A protein surface where leucines lie among glutamines, threonines and a tyrosine poses a mixed chemical problem. A binder has to cover the greasy side chains closely enough to displace water, without burying polar groups that have no partner. The helical site here belongs to a putative transposase, a YhgA-like domain-containing protein from Enterobacteriaceae.

The target sequence: MTHRSMAALTLLQKHIHQRDIATLTDQLVTLLMADTLSSPLVMTLIQYLIQAGESADSEAFVRELAQRVPQHGDALMTIAQQLEQKGIEKGIEKGIQLGEQRGIEKGRYEGGREATLKIARTMLQNGIDSSTVMKMTGLTEDDLAQIRH

The starting minibinder, 82 residues long: GAIQRFLRSARRAIRRVRRSGRFTPDDRREFRRLLDEAIEFLIEMAEADPAGEPEGDPAERRADRRDIIENLAALLEILLNN

Structure prediction before any mutation:
Amino acid sequence: MTHRSMAALTLLQKHIHQRDIATLTDQLVTLLMADTLSSPLVMTLIQYLIQAGESADSEAFVRELAQRVPQHGDALMTIAQQLEQKGIEKGIEKGIQLGEQRGIEKGRYEGGREATLKIARTMLQNGIDSSTVMKMTGLTEDDLAQIRH
Amino acid sequence: GAIQRFLRSARRAIRRVRRSGRFTPDDRREFRRLLDEAIEFLIEMAEADPAGEPEGDPAERRADRRDIIENLAALLEILLNN
């Protein structure tokens, strides 16, 4: 490889680093609107660009392409829906993990508290004085004020 | 011209990777460059068609476009499988 060939490769790599996502989107629309690529090849190209581009908003990128290129709209919307489903699945998995932990904590606290308040209410209804109820249940005066109303 | 030089480079790189069965970081950089070049040629050809035909033989231009697309597909296959 000659020195000139190495310099040309270096220059091309610099040009690639300067390309922004908005310019790429417009260029892709021009290419895809020409309708020279099969839908399977379009899908493959877009999947590679998503994988290689490290875009935080790949779903929005694909949805924009689908809106602007109706000829491949169904194929592009399939990719967008797959990205949405993956995000929903990750969100559901994370939400289940957080909700399961929070639900266990809330369920134990709320269940235990609800049962204690019910016992305290029954004790008050049977004429047990508030001081004795607080001592026996561990509830505060504010807690008992809530159940009297 | 420039398209024929691209086609020779892409075919050589694809054949080398397929024969060796290895895909190095240098190969990945070369394939990304070739992919971008293929896309740029196809965009240029698409922009020329809507405003009118550029100079040149329409049949040769269609053949060049087909050759670029074939190499684009092969580049993508290798990039996605490695």
């Amino acid at each position: 490889m000659t020195h000139r060939s190495m310099a040309a490769l270096t220059l091309l790599q610099k040009h690639i680093h300067q390309r922004d996502i908005a310019t790429l989107t417009d260029q892709l629309v021009t290419l895809l609107m020409a309708d020279t690529l099969s839908s399977p090849l379009v899908m493959t190209l877009i999947q590679y660009l998503i994988q290689a581009g490290e875009s935080a908003d790949s779903e929005a990128f694909v949805r924009e392409l689908a809106q602007r290129v109706p000829q491949h709209g169904d194929a592009l919307m399939t990719i967008a829906q797959q990205l949405e489903q993956k995000g929903i699945e990750k969100g559901i998995e994370k939400g289940i993990q957080l909700g399961e932990q929070r639900g266990i904590e809330k369920g134990r606290y709320e269940g235990g508290r609800e049962a204690t308040l019910k016992i305290a209410r029954t004790m008050l209804q049977n004429g047990i004085d508030s001081s004795t109820v607080m001592k026996m249940t561990g509830l505060t005066e504010d807690d008992l004020a809530q159940i009297r109303h | 011209g420039a398209i024929q030089r691209f086609l020779r480079s892409a075919r050589r790189a694809i054949r080398r990777v397929r024969r060796s069965g290895r895909f190095t970081p240098d190969d990945r950089r070369e394939f990304r460059r070739l992919l971008d070049e293929a896309i740029e040629f196809l965009i240029e050809m698409a922009e020329a068609d809507p405003a009118g035909e550029p100079e040149g033989d329409p049949a040769e231009r269609r053949a060049d476009r087909r050759d670029i697309i074939e190499n684009l597909a092969a580049l993508l296959e290798i990039l996605l499988n490695n």

All the structures and binding effects that follow are computed, and none is measured. Each design is compared with its parent, the best design up to that point. Substitutions are always in the binder, and the residues they contact are always the target's.

The first design combines L35A, E44D and P50A in the binder's second helix. Leu35 rests against target Tyr48, while Glu44 and Pro50 have no consistent partner. With these substitutions in place, predicted binding rises sharply, and this design becomes the parent. Ala35 still meets Tyr48, and Asp44 and Ala50 graze target Arg19 and Thr30, respectively. The binder also shifts, so that its Asp36 hydrogen-bonds to Tyr48 and its Ile39 lies against Leu45 and Tyr48. A smaller residue at 35 may let the helix settle closer, though no substitution can take sole credit.

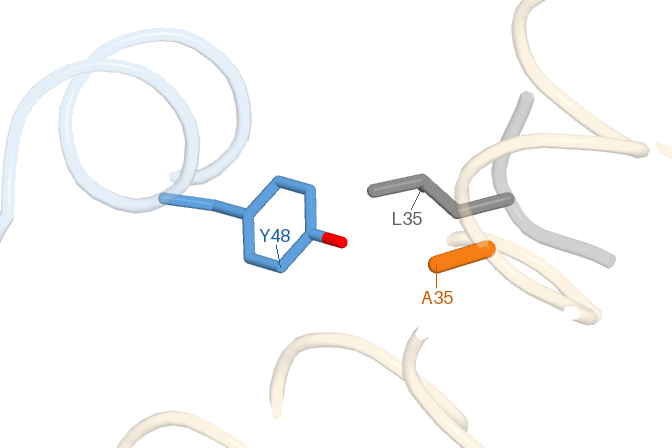
L35A beside target Tyr48, with the old side chain in gray, the new one in orange and the target in blue. Throughout, dashed lines are the polar contacts of just the one model drawn; a bond that most other predictions lack is treated as absent in the text.

A73L and L80R alter the third helix, where Ala73 contacts target Leu41 and Leu80 contacts Thr44. Carrying both, the binder is predicted to bind less well than the parent. Leu73 stays on Leu41, but Arg80 only brushes Thr44. Lost nonpolar packing at 80 or crowding at 73 could be responsible.

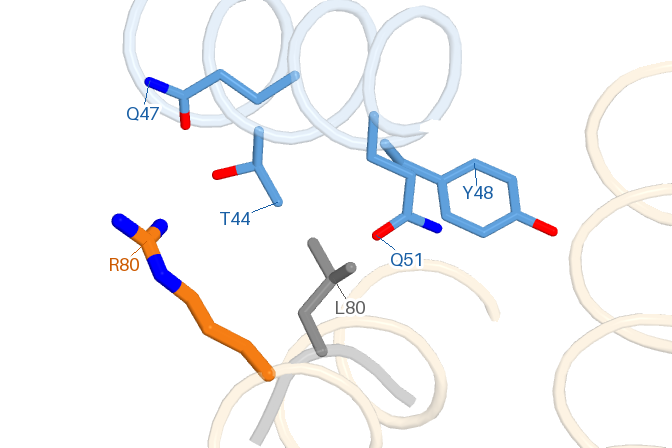
L80R with target Thr44, Gln47, Tyr48 and Gln51.

I43N and A46T change two residues that share target Leu31, with Ile43 also touching Gln27 and Ala46 touching Thr30. The predicted effect is that binding gets much weaker. The binder has no reliable placement, so new contacts cannot be read. Putting polar groups against a leucine is a plausible cost.

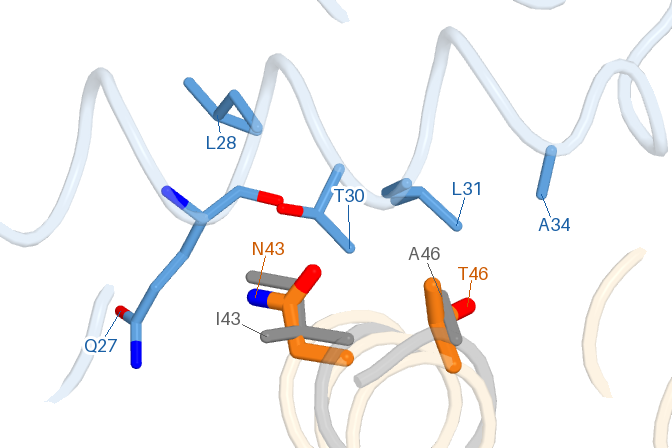
I43N and A46T laid onto the parent's pose, near target Gln27, Thr30 and Leu31.

The next design carries I39W, E40Y and R65Q. Ile39 covers target Leu45 and Tyr48, Glu40 hydrogen-bonds to His17 and forms a salt bridge with Arg19, and Arg65 leans on Thr36. According to the model, the set likely diminishes binding greatly. The bound arrangement becomes uncertain. Tryptophan may be too large for the space at 39, but the other changes could contribute.

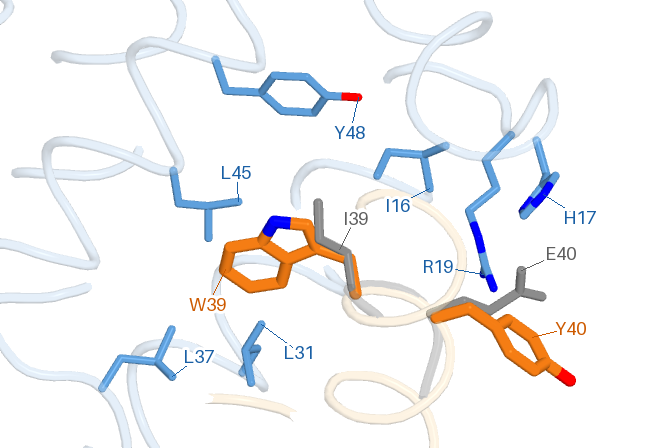
E40Y and I39W laid onto the parent's pose, near target His17, Arg19, Leu45 and Tyr48.

D36T replaces the aspartate that touches target His15 and hydrogen-bonds to Tyr48, while L80I replaces the leucine on Thr44. For this pair, the prediction is greatly weakened binding relative to the parent. Thr36 now meets target Leu12, and Ile80 meets Tyr48. Threonine lacks aspartate's charge and reach, so losing the hydrogen bond is a reasonable suspect, although the altered shape at 80 may matter too.

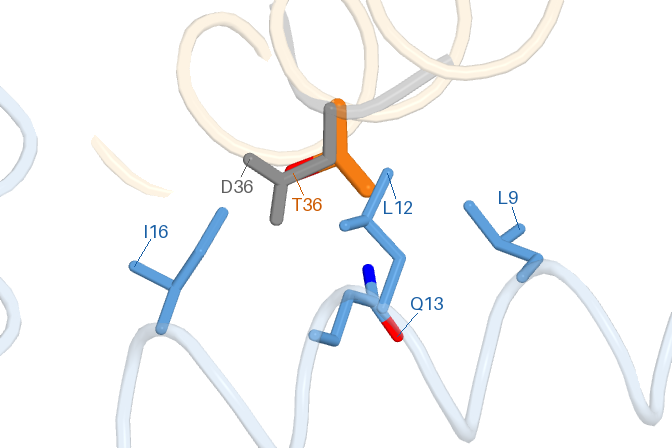
D36T near target Leu9, Leu12, Gln13 and Ile16, with the parent laid onto the new pose.

A46T and L80W enlarge the alanine against target Thr30 and Leu31 and the leucine against Thr44. With both in place, modelled binding falls. Thr46 keeps its partners and Trp80 moves to target Gln47. Binder Glu47 comes to rest against Gln27, while Ile43 loses Leu31. The branched threonine may be nudging its neighbor off that leucine.

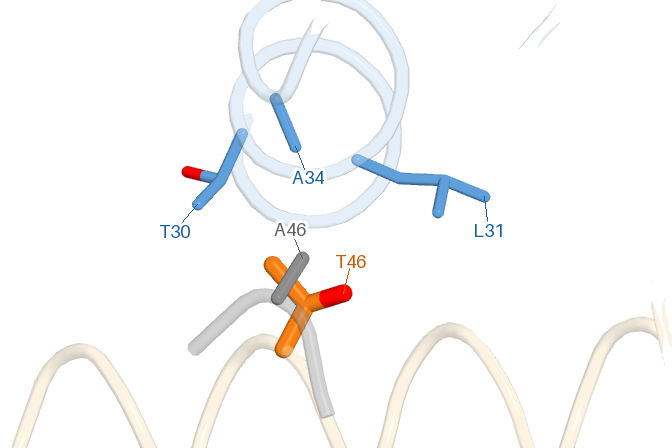
A46T with target Thr30, Leu31 and Ala34.

E40H, I43A and I69F span both binding helices. Glu40 pairs with target His17 and Arg19, Ile43 covers Gln27 and Leu31, and Ile69 sits on the loop residues Thr36 and Leu37. Carrying all three, the binder is expected to be severely impaired relative to the parent. No dependable pose emerges. A cavity at 43 and excess bulk at 69 are both possible causes.

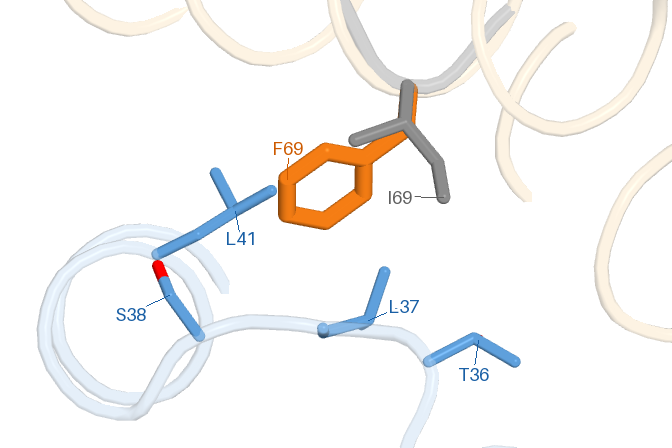
I69F laid onto the parent's pose, near target Thr36, Leu37, Ser38 and Leu41.

E40Q and E47P replace the glutamate that engages target His17 and Arg19 and the one that hydrogen-bonds to Gln27. The expected effect is that binding gets neither appreciably stronger nor weaker, and the parent is kept. Gln40 has no lasting contact, Pro47 skims target Thr30, and binder Ile43 loses Leu31. The glutamates' polar bonds may be worth little in competition with water. Losing the Leu31 contact also appears insufficient to explain the result for A46T and L80W.

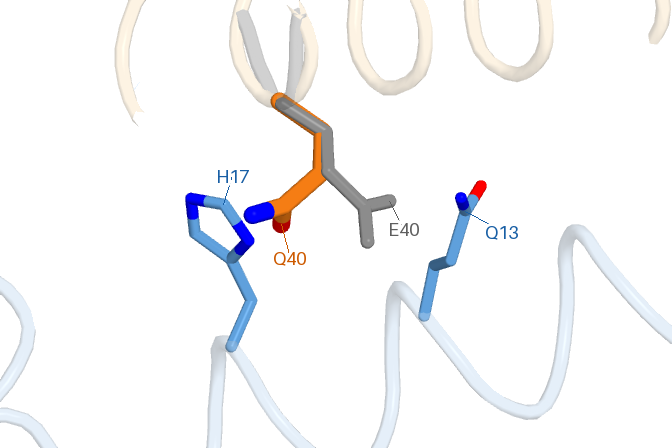
E40Q near target Gln13 and His17, with the parent laid onto the new pose.

Another design joins E40Y, D44Q and L76T. Glu40 engages target His17 and Arg19, Asp44 grazes Arg19, and Leu76 nestles among Thr44, Leu45 and Tyr48. From what the model says, the trio likely has little effect on binding, so the parent stays. Tyr40 reaches target Leu9 and Leu12, Gln44 has no regular partner, and Thr76 keeps only Tyr48. Binder Leu80 gains Gln47, and Glu47 loses its bond to Gln27. New packing at 40 may offset reduced packing at 76.

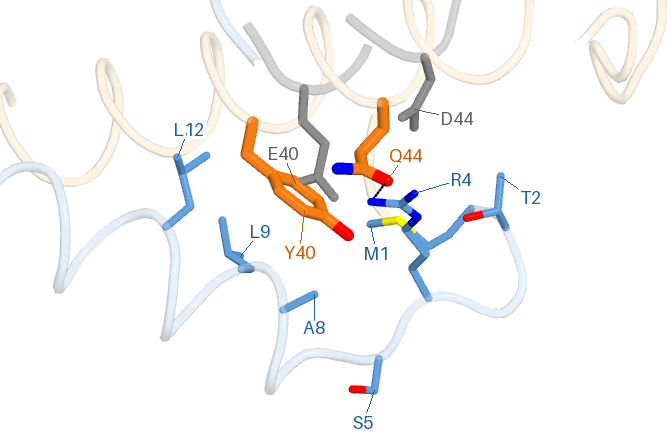
E40Y and D44Q with target residues including Ala8, Leu9 and Leu12.

I43K, I69Q and L79F change the residues that cover target Gln27 and Leu31, Thr36 and Leu37, and Tyr48, respectively. Here the computed call is much weaker binding than the parent's. Lys43 hydrogen-bonds to Gln27 but leaves Leu31, Gln69 hydrogen-bonds to Thr36 while touching Leu37 and Leu41, and Phe79 stays on Tyr48. The pose shifts, with binder Arg32 bonding to the backbone of target Ala52, Ala73 losing Leu41 and Leu80 losing Thr44. The new hydrogen bonds apparently fail to repay the lost hydrophobic fit.

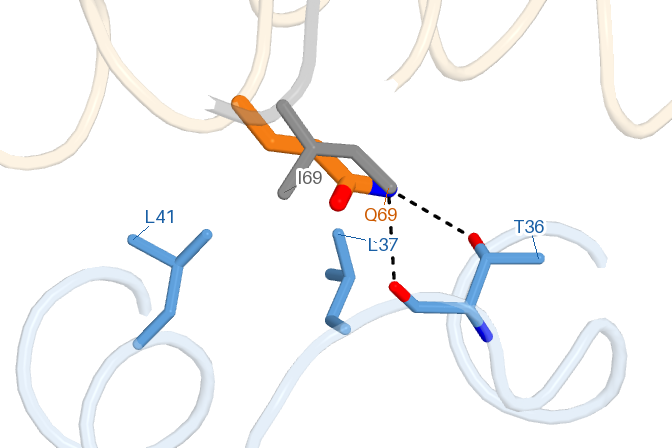
I69Q with target Thr36, Leu37 and Leu41.

R32K and E40L replace an arginine that skims target Tyr48 and the glutamate paired with His17 and Arg19. With these in place, predicted binding rises, and both are carried into the new parent. Lys32 still only skims Tyr48, whereas Leu40 lies against target Leu9 and Leu12. Burying leucine against leucines plausibly pays more than an exposed salt bridge, though a contribution from R32K cannot be excluded.

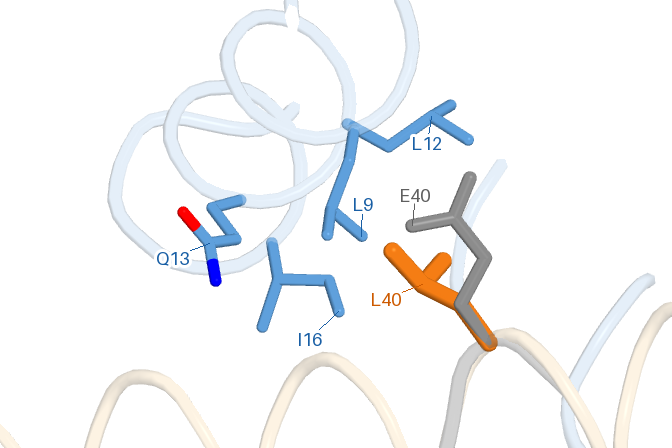
E40L near target Leu9, Leu12, Gln13 and Ile16, with the earlier binder laid onto the new pose.

I69M and L76Q alter the isoleucine on target Thr36 and Leu37 and the leucine among Thr44, Leu45 and Tyr48. Carrying them, the binder is predicted to bind far less well than the parent. Its position on the target is unresolved. Glutamine's amide may be costly to bury, and flexible methionine may hold the loop less firmly.

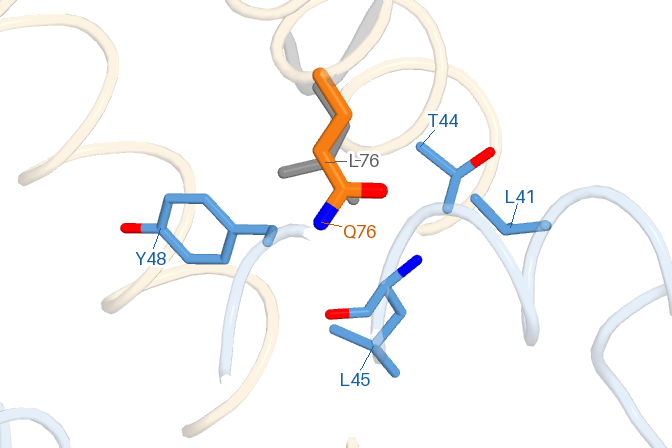
L76Q laid onto the parent's pose, near target Leu41, Thr44, Leu45 and Tyr48.

K32A and L76W both act near target Tyr48, which Lys32 brushes and Leu76 contacts along with Thr44 and Leu45. The modelled effect is that binding gets much weaker. No pose is trustworthy. Since the smaller threonine is tolerated at 76 in one combination, tryptophan may simply overfill the space, although losing the lysine could also count.

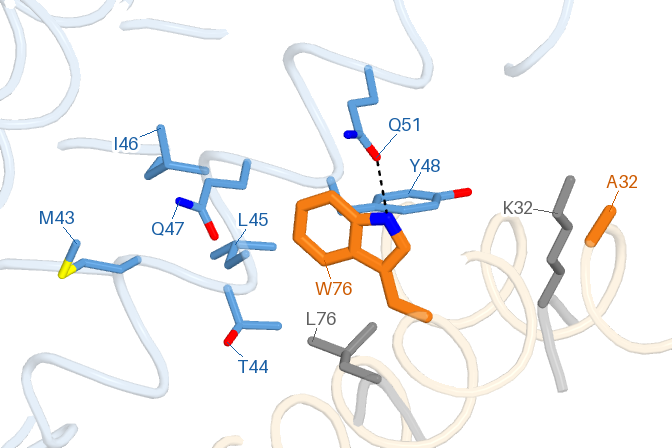
L76W and K32A with target residues including Thr44, Leu45 and Tyr48.

A73L and L76R replace the alanine on target Leu41 and the leucine on Thr44, Leu45 and Tyr48. The model suggests that they diminish binding severely, and it cannot place the binder with confidence. A73L retains a pose when paired with L80R, so suspicion falls mainly on a long, charged arginine in the largely nonpolar space at 76.

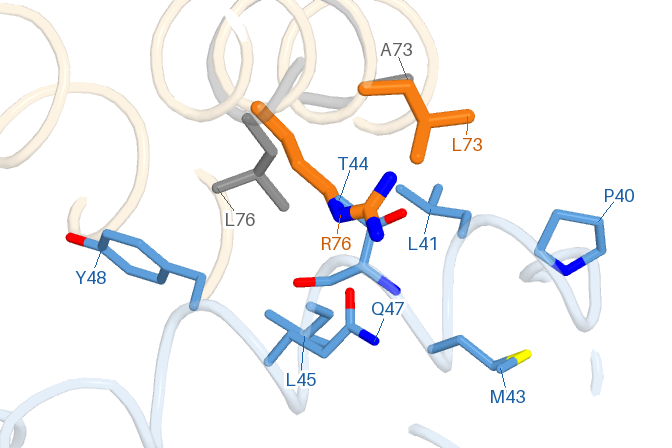
L76R and A73L laid onto the parent's pose, near target Leu41, Thr44, Leu45 and Tyr48.

L40H, A46S and E47H run along the second helix. Leu40 covers target Leu9 and Leu12, Ala46 meets Thr30 and Leu31, and Glu47 lightly touches Gln27 and Thr30. The prediction for this set is greatly weakened binding. In a shifted pose, His40 has no stable partner, Ser46 keeps alanine's contacts, and His47 rests on Gln27 and Thr30. Uncovering the target's leucine pair probably explains part of the loss.

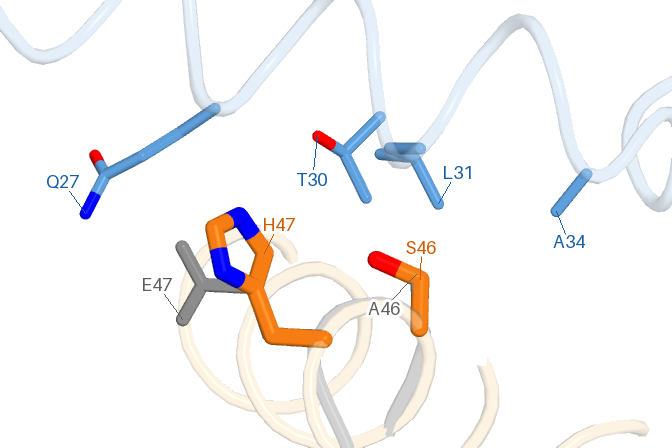
A46S and E47H with target Gln27, Thr30, Leu31 and Ala34.

E37W, I39Y and L76I come next. Glu37 lies against target Leu9, while Ile39 and Leu76 share Leu45 and Tyr48, with Leu76 also reaching Thr44. With all three in place, computed binding falls steeply. There is no convincing complex to inspect. Like the I39W design, this one hints that a large ring fits poorly at 39, but neither isolates that change.

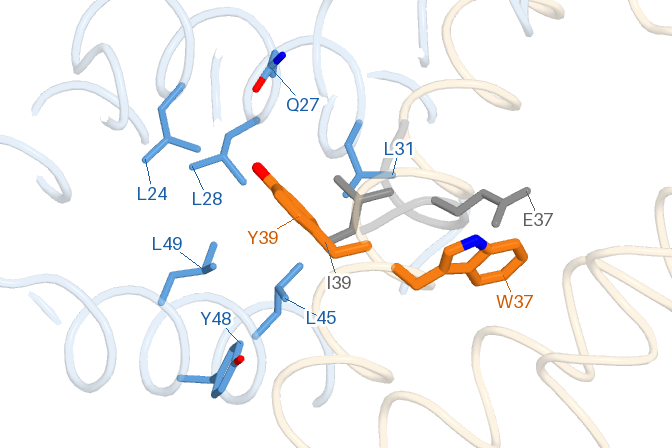
I39Y and E37W with target residues including Leu31, Leu45, Tyr48 and Leu49.

L40F and I43E replace the leucine on target Leu9 and Leu12 and the isoleucine on Gln27 and Leu31. Carrying the pair, the binder is expected to bind far more weakly than the parent. Its placement is uncertain. Position 40 accommodates tyrosine in an earlier design, which makes a carboxylate beside target Leu31 the likelier problem.

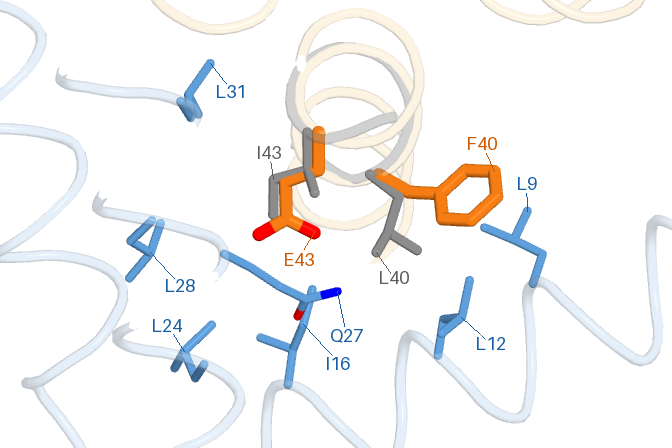
I43E and L40F laid onto the parent's pose, near target Leu9, Leu12, Gln27 and Leu31.

R65L, I69H and A73W face the target's loop and the adjoining helix, where Arg65 touches Thr36, Ile69 touches Thr36 and Leu37, and Ala73 touches Leu41. The predicted effect is that binding gets weaker. Leu65 keeps Thr36, His69 meets Leu37 and Leu41 and hydrogen-bonds to the backbone of Ser38, and Trp73 covers Pro40 and Leu41. These contacts do not readily explain the decline.

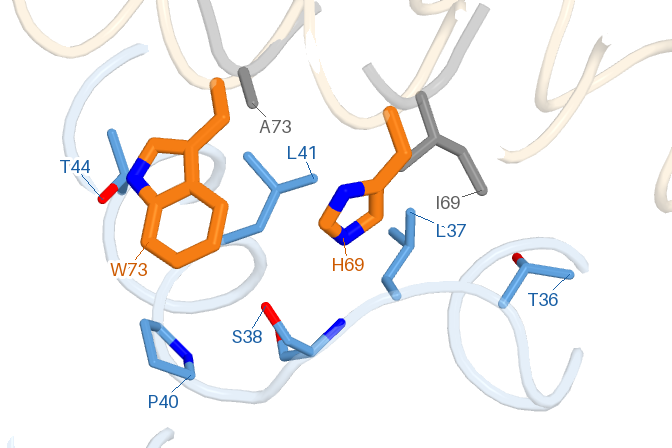
I69H and A73W with target residues including Leu37, Ser38, Pro40 and Leu41.

E37D and L40V shorten the side chains on target Leu9 and, for Leu40, Leu12, while I43R replaces the isoleucine on Gln27 and Leu31. By the model's account, they likely diminish binding greatly. No clear pose remains. The shorter residues may fall short of the leucines, and arginine brings a charge to a position that otherwise covers nonpolar surface.

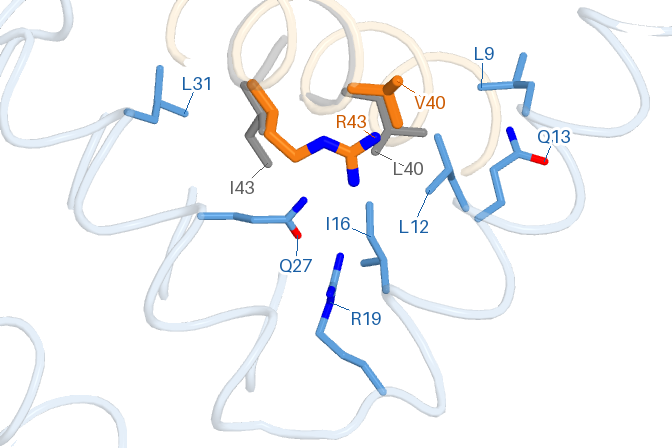
I43R and L40V laid onto the parent's pose, near target Leu9, Leu12, Gln27 and Leu31.

The best design overall carries R32K, L35A, E40L, E44D and P50A. Its modelled interface is confident, and it is predicted to bind far better than the start.

Its sequence: GAIQRFLRSARRAIRRVRRSGRFTPDDRREFKRLADEAILFLIDMAEADAAGEPEGDPAERRADRRDIIENLAALLEILLNN

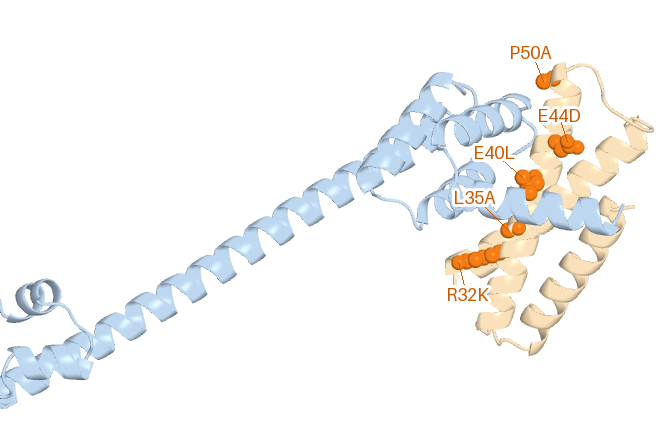
The final complex, with the target in pale blue, the binder in pale orange and side chains that differ from the start as orange spheres.

For this target, the predictions favor a face of mostly aliphatic side chains spread over two binder helices. Around target Leu45 and Tyr48, that means Ile39 and Leu76, flanked by Leu79, Leu80 and a small Ala35, with Asp36 supplying a hydrogen bond to the tyrosine. Binder Leu42, Ile43 and a small Ala46 cover target Leu31. Binder Arg65 and Ile69 lie along the Thr36 and Leu37 loop, and Ala73 fits against Leu41. At position 40, the predictions favor a leucine that reaches target Leu9 and Leu12, with binder Glu37 alongside, while the salt bridge available there appears dispensable.

The warnings are less certain, because the substitutions come in groups. The predictions disfavor polar, charged or very small residues at binder position 43, large rings at 39, added bulk at 73, and glutamine, arginine or tryptophan at 76. Every design that replaces Asp36, Ala46, Ile69 or Leu80 also fares worse. Across the site, they favor nonpolar side chains of the right size over extra bulk or hydrogen bonds gained at the expense of packing.